Engineer: The target is the glycine cleavage system H protein from Chlorobium phaeobacteroides: MNFPDDLRYTSDHEWVKVLDDGKVRVGITDFAQSELGDIVFVETKPVGTVLKQQDIFGTVEAVKTVADLFAPVTGKINAVNDALDAAEIVNSSPYDEGWMIEIIVDDPEQVNALMTVQEYKKTVGE

The starting design is an 85-residue minibinder: MRVRPLEEWTPLSRSILLTYLVFEELERNGRVDPRAAFRALRIVKEAIRRENSERFFRTVMRYIDKYRDRNVYAEIFYRELEKLR

Here is the predicted structure of the unmutated complex.
Amino acid sequence: MNFPDDLRYTSDHEWVKVLDDGKVRVGITDFAQSELGDIVFVETKPVGTVLKQQDIFGTVEAVKTVADLFAPVTGKINAVNDALDAAEIVNSSPYDEGWMIEIIVDDPEQVNALMTVQEYKKTVGE
Amino acid sequence: MRVRPLEEWTPLSRSILLTYLVFEELERNGRVDPRAAFRALRIVKEAIRRENSERFFRTVMRYIDKYRDRNVYAEIFYRELEKLR
Repeated sequence: MNFPDDLRYTSDHEWVKVLDDGKVRVGITDFAQSELGDIVFVETKPVGTVLKQQDIFGTVEAVKTVADLFAPVTGKINAVNDALDAAEIVNSSPYDEGWMIEIIVDDPEQVNALMTVQEYKKTVGE
Repeated sequence: MRVRPLEEWTPLSRSILLTYLVFEELERNGRVDPRAAFRALRIVKEAIRRENSERFFRTVMRYIDKYRDRNVYAEIFYRELEKLR
């Protein structure tokens, strides 16, 4: 499995990529997509939604599983990935094409407090 | 992410599961009970009509389309369901 070392991670298997101007992108890890199996539908809350850390920001519906997705940090949804209509990109490209939401972060220290790749690998047994 | 219990599943995920179970049974066992297959088809038809949602319909059809070339029930489901839109 692939776990990029330039990302931050949650115990709920979300990844966080730091962008410019206090923004982050969020998706689910290669581990998470493998555990869910074939993803058929992704729904997120709309642009403008204010999220607190640990709020549900969306759902993933796979063939045999439905899962809720949790906000890794407090902030406001700035963008949603329009390509998610083809939900299988989350399976094939979880860290690139399969990003889900972009958040304007309220508190950058929340990002710095998230797991490093080394900590996350211990969580998933790698 | 947190996996939902089955009772909290949506009409979409229930419809996908039903179609999967029919397709998987044929692929694993070489046969499926036709009464069960057509019952599943009827339930999915009713869900499509009740939801009346382009995204719901498109998602179901996209999933079934992946199996049409190798699963006779996928072809049957696709042809019957496309009549609804």

Where does it sit?

Analyst: Its opening loop pairs backbone to backbone with the target strand carrying V66 and D68. Binder helices 1 and 3 cover a hydrophobic patch of target V40, F41 and V63, bordered by acidic E61 and D85. All structures and binding effects here are predictions from modelled interfaces, not measurements.

Engineer: Each mutant builds on the best design so far, the parent. How does binding shift with the binder edits F38Y and Y63F?

Analyst: Predicted binding hardly shifts, so the parent stays. Binder position 38, in helix 2, makes no lasting target contact either way. In helix 3, F63 lacks tyrosine's hydroxyl and touches target V40 as well as V63.

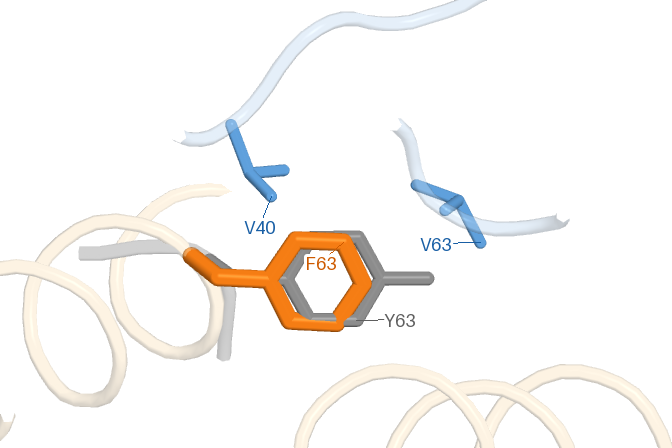
Binder edit Y63F beside target V40 and V63, with the old side chain gray, the new one orange and target residues blue. Here and below, any dashes link polar atoms that lie close in one sampled model; the text counts only contacts that most of the models share.

Engineer: If we introduce M1K and R58K, should we expect improvement?

Analyst: No, expect a decline; neither is kept. Binder M1 nestles against target A32, L36 and A67. Lysine gains a salt bridge to target E14 but loses A32, while in helix 3, K58 gives up arginine's bridge to target D85. Either edit could be responsible.

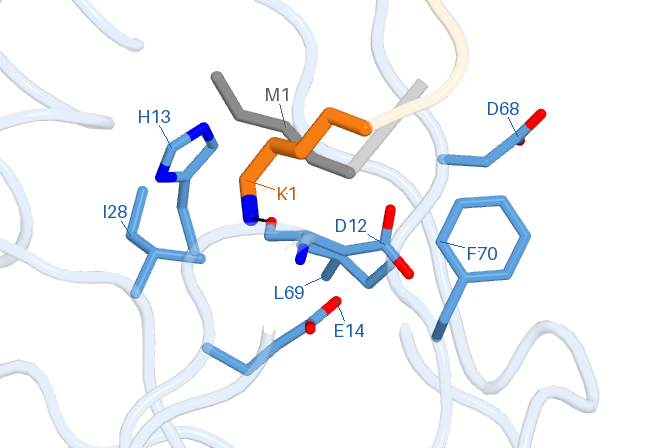
Binder edit M1K with target D12, H13, E14, I28, D68, L69 and F70.

Engineer: Do V3E and F56R weaken or strengthen the grip?

Analyst: They strengthen the predicted grip, and this mutant becomes the parent. In binder helix 3, F56 has no stable target partner, whereas R56 lies against target F41 and forms a salt bridge with E61. Arginine's long stem and charged tip plausibly suit an aromatic ring beside an acid. Binder E3 only grazes target T65, where valine rests more fully, but this pair cannot separate the edits.

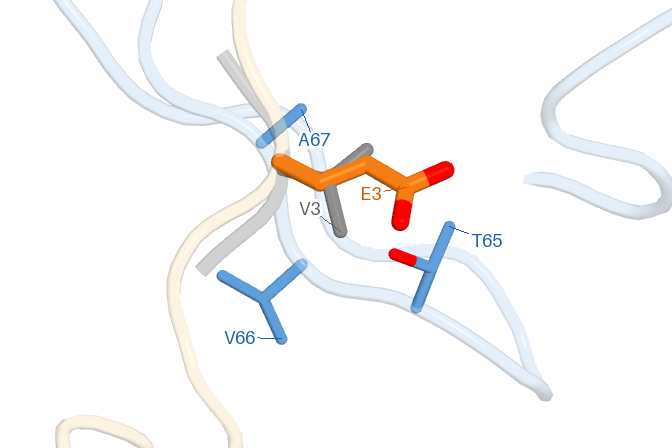
Binder edit V3E beside target T65, V66 and A67.

Engineer: Describe how Y63F alone binds compared with this parent.

Analyst: It is predicted to bind slightly more tightly, and is kept. Here both rings touch target V40 and V63, so the contacts don't explain the gain. Shedding a hydroxyl may suit those valines, though the earlier pairing with F38Y shows no benefit.

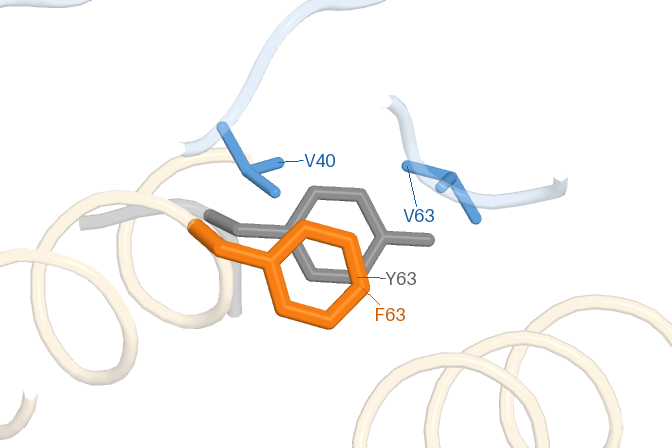
Binder edit Y63F with target V40 and V63.

Engineer: Do S13A and A36T improve binding?

Analyst: Yes, in the prediction, and both carry forward. In binder helix 1, S13 hydrogen-bonds to target E61, while alanine merely brushes E61 and V66. Binder position 36, in helix 2, stays out of the interface. Serine's bond may be dispensable with binder R56 engaging the same acid, but the contacts leave the gain unexplained.

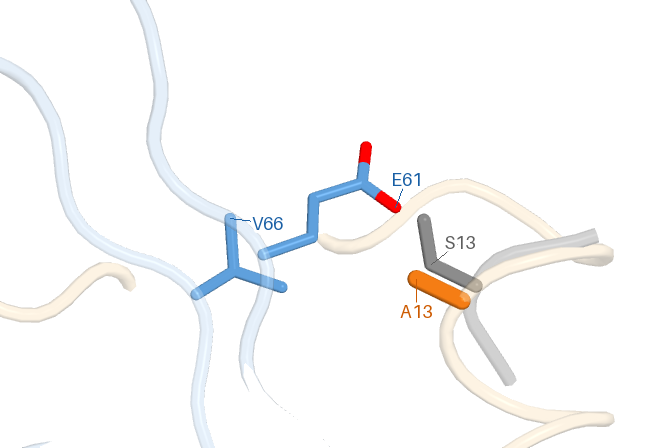
Binder edit S13A near target E61 and V66.

Engineer: Is E3R with R56F an upgrade or a downgrade?

Analyst: Neither; it is a predicted sideways move, so the parent stands. Binder position 56 lets go of target F41 and E61. Meanwhile, binder R3 hydrogen-bonds to the backbone of target E35, and binder T10 and L12 pick up target E61 and F41, respectively. Those gains may offset the loss.

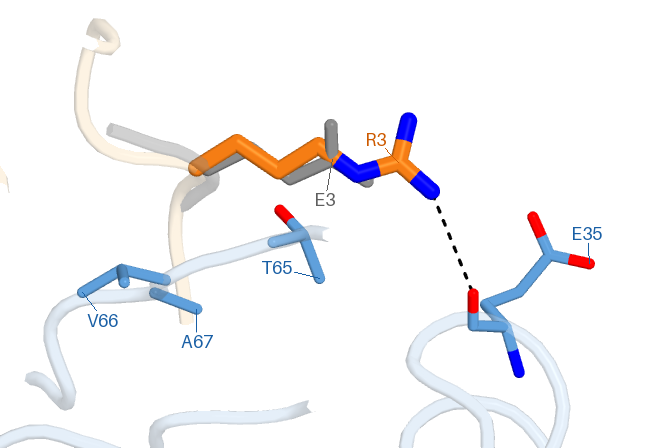
Binder edit E3R with target E35, T65, V66 and A67.

Engineer: How does binding shift, if at all, with R4N?

Analyst: Predicted binding shifts downward, so R4 stays. This binder loop arginine forms a salt bridge with target D68 and a hydrogen bond with target T59. Asparagine preserves the backbone pairing with target V66, but loses the threonine and offers D68 only a hydrogen bond. Binder R2 also loses target D12 and Q54. Both reach and charge seem useful here.

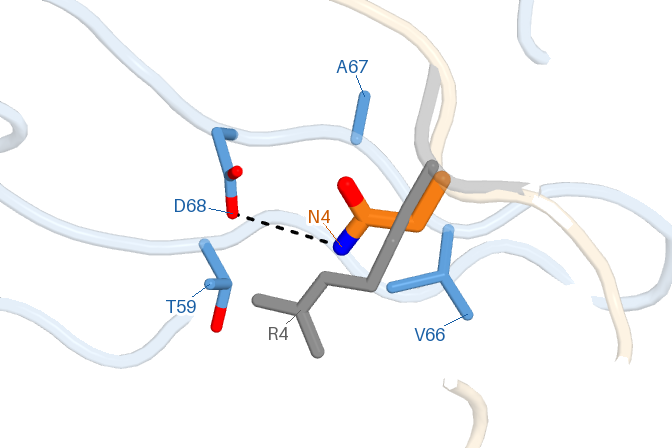
Binder edit R4N with target T59, V66, A67 and D68.

Engineer: Should we expect S15V with R56F to improve the binder?

Analyst: No, expect weaker binding, and the parent is retained. Binder position 15, in helix 1, has no settled contact as either residue. F56 again loses target F41 and E61, the likelier cause, even though binder T10 takes up E61.

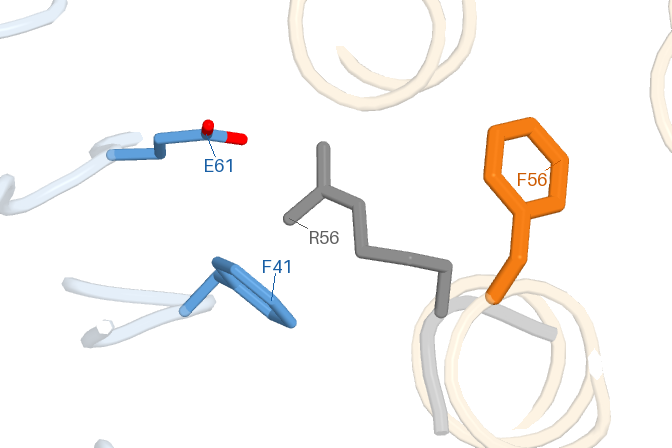
Binder edit R56F beside target F41 and E61.

Engineer: Does K66R loosen or tighten the grip?

Analyst: It tightens the modelled grip slightly and joins the parent. In binder helix 3, lysine only skims target D38, whereas arginine hydrogen-bonds to the backbone of target I39. Its longer reach and broader set of donors probably make that possible.

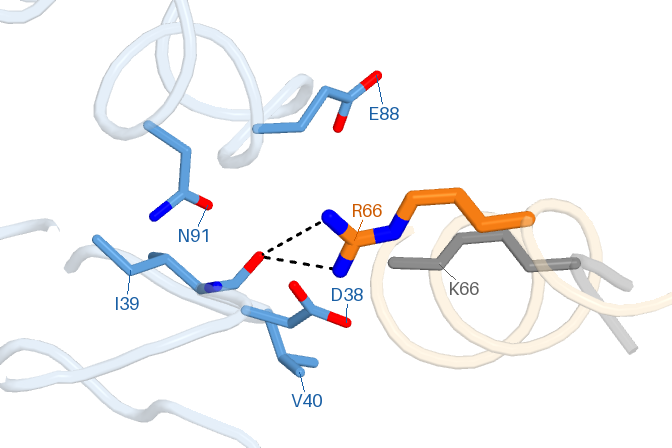
Binder edit K66R with target D38, I39, V40, E88 and N91.

Engineer: How does R56F on its own compare with the parent?

Analyst: It is computed to bind more weakly, so R56 remains. Its contacts with target F41 and E61 vanish, and binder T10 engaging E61 apparently cannot compensate. This isolates the arginine's value: phenylalanine might seem a natural partner for target F41, yet it makes no lasting contact.

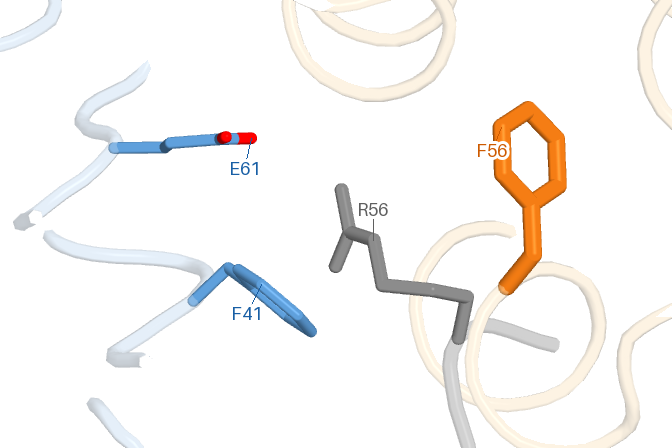
Binder edit R56F with target F41 and E61.

Engineer: Do M1R and R56L improve binding?

Analyst: No, they make predicted binding far worse, and both are dropped. Binder R1 loses methionine's hydrophobic contacts with target A32, L36 and A67, and neighboring R2 loses its backbone pairing with target D68. Binder L56 holds neither target F41 nor E61. Disrupting two regions at once may explain the size of the fall.

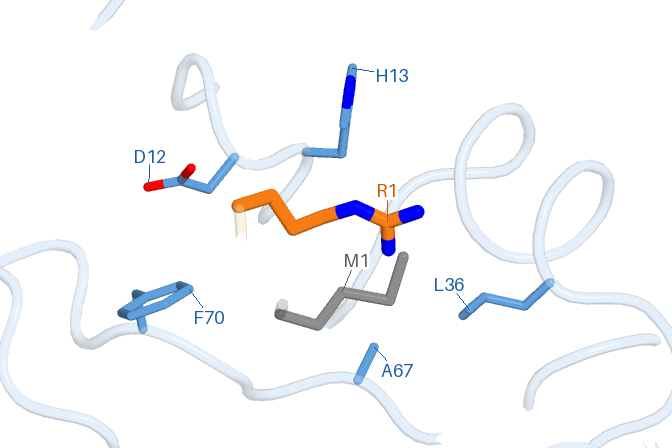
Binder edit M1R, with the old binder laid onto the new pose, near target D12, H13, L36, A67 and F70.

Engineer: Is the mutant with R2W and W9Q an upgrade or a downgrade?

Analyst: A large predicted downgrade, leaving the parent in place. In the binder's opening loop, W2 keeps the backbone pairing and the contact with target F70, but loses arginine's salt bridge to D12 and hydrogen bond to Q54. Binder W9 spans target K64, T65 and V66, while glutamine reaches only V66. Lost charge and lost aromatic surface may both matter.

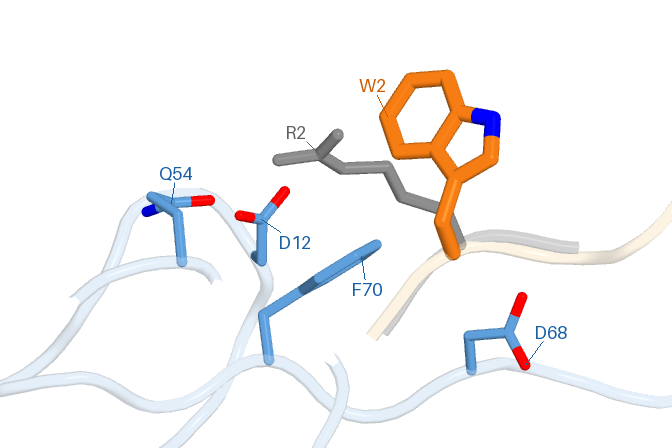
Binder edit R2W with target D12, Q54, D68 and F70.

Engineer: Which way does binding shift, if at all, with R35E and R66K?

Analyst: Slightly downward in the prediction, so neither is adopted. Binder position 35, in helix 2, has no regular target partner. K66 loses the bond to target I39's backbone and just grazes E88, consistent with arginine's small advantage earlier.

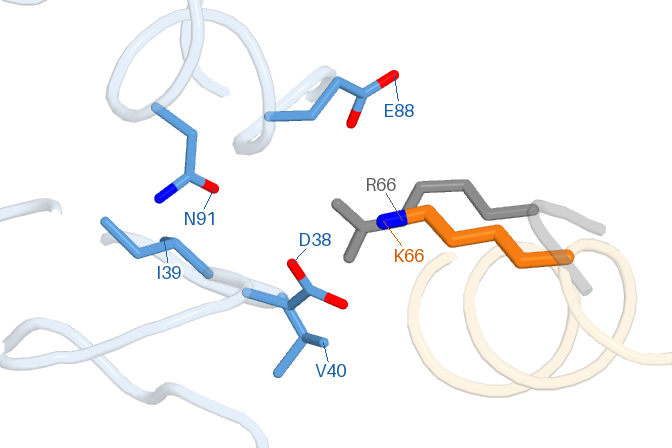
Binder edit R66K with target D38, I39, V40, E88 and N91.

Engineer: If we introduce R56F and F57Y, should binding improve?

Analyst: No, a decline is expected, and the parent stays. Binder position 57, in helix 3, holds no target residue with either ring. F56 forfeits target F41 and E61, as it does alone, and binder R66 also loses its bond to target I39.

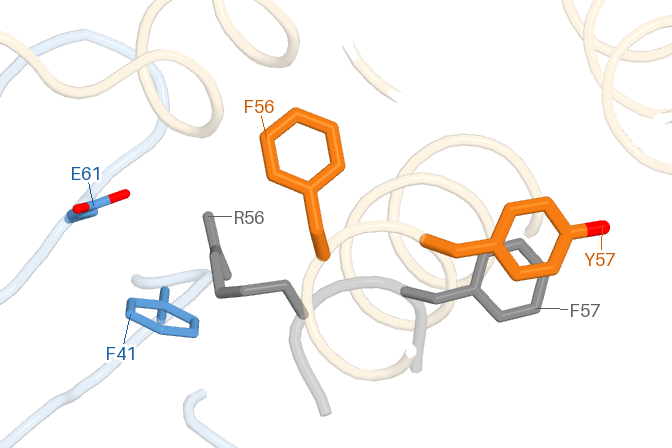
Binder edits R56F and F57Y with target F41 and E61.

Engineer: Does R31E weaken or strengthen the grip?

Analyst: Neither; the predicted grip is essentially unchanged, and the edit is not kept. This binder loop position makes no sustained target contact with either charge, which probably explains the indifference.

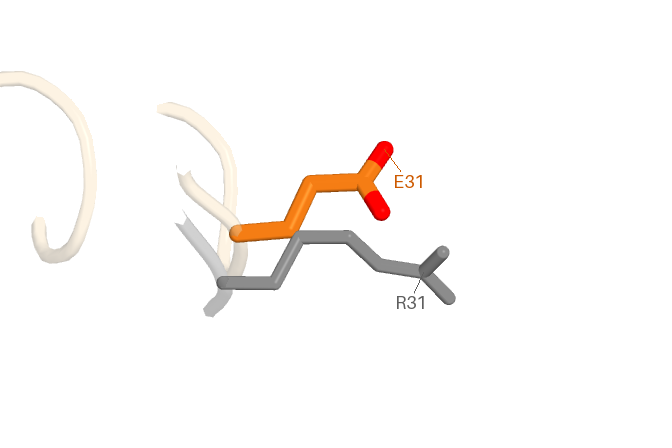
Binder edit R31E, with no target residue close enough to be drawn.

Engineer: Which design comes out best overall?

Analyst: The one carrying V3E, S13A, A36T, F56R, Y63F and K66R. It has a confidently modelled interface and is predicted to bind far better than the start: MRERPLEEWTPLARSILLTYLVFEELERNGRVDPRTAFRALRIVKEAIRRENSERRFRTVMRFIDRYRDRNVYAEIFYRELEKLR

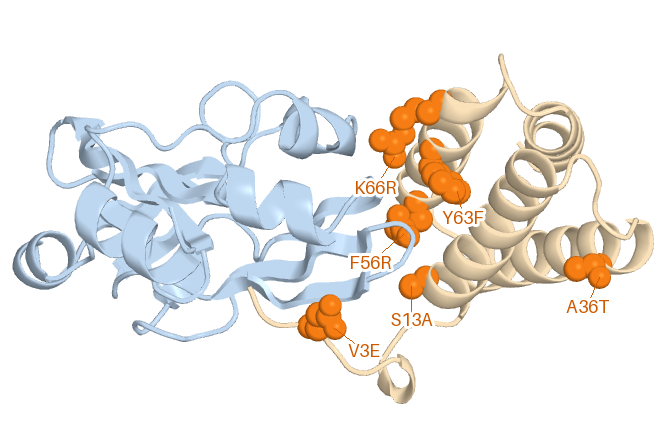
The whole final complex, with the target pale blue, the binder pale orange and side chains that differ from the start as orange spheres.

Engineer: What does this target want from a binder?

Analyst: The predictions favor hydrophobic contacts ringed by arginines. In the binder's opening loop, that means backbone pairing with the target strand, M1 against target A32, L36 and A67, arginines at 2 and 4 for target D12 and D68, and a broad aromatic at 9. Of these, only position 4 is tested alone.

In binder helix 3, they favor R56, spanning target F41 and E61, with smaller gains from nonpolar F63 over the target's valines and R66 reaching its backbone. Binder R55 and R58 pair with target D85, and R62 with target E88, while binder I16, L17 and Y20 add contact from helix 1, though their separate contributions are unknown.

The predictions argue against shortening binder R4 to asparagine or making position 56 hydrophobic and, less certainly, against charging position 1 or replacing R2 and W9. Positive charge appears useful where it reaches a specific partner without sacrificing a hydrophobic fit.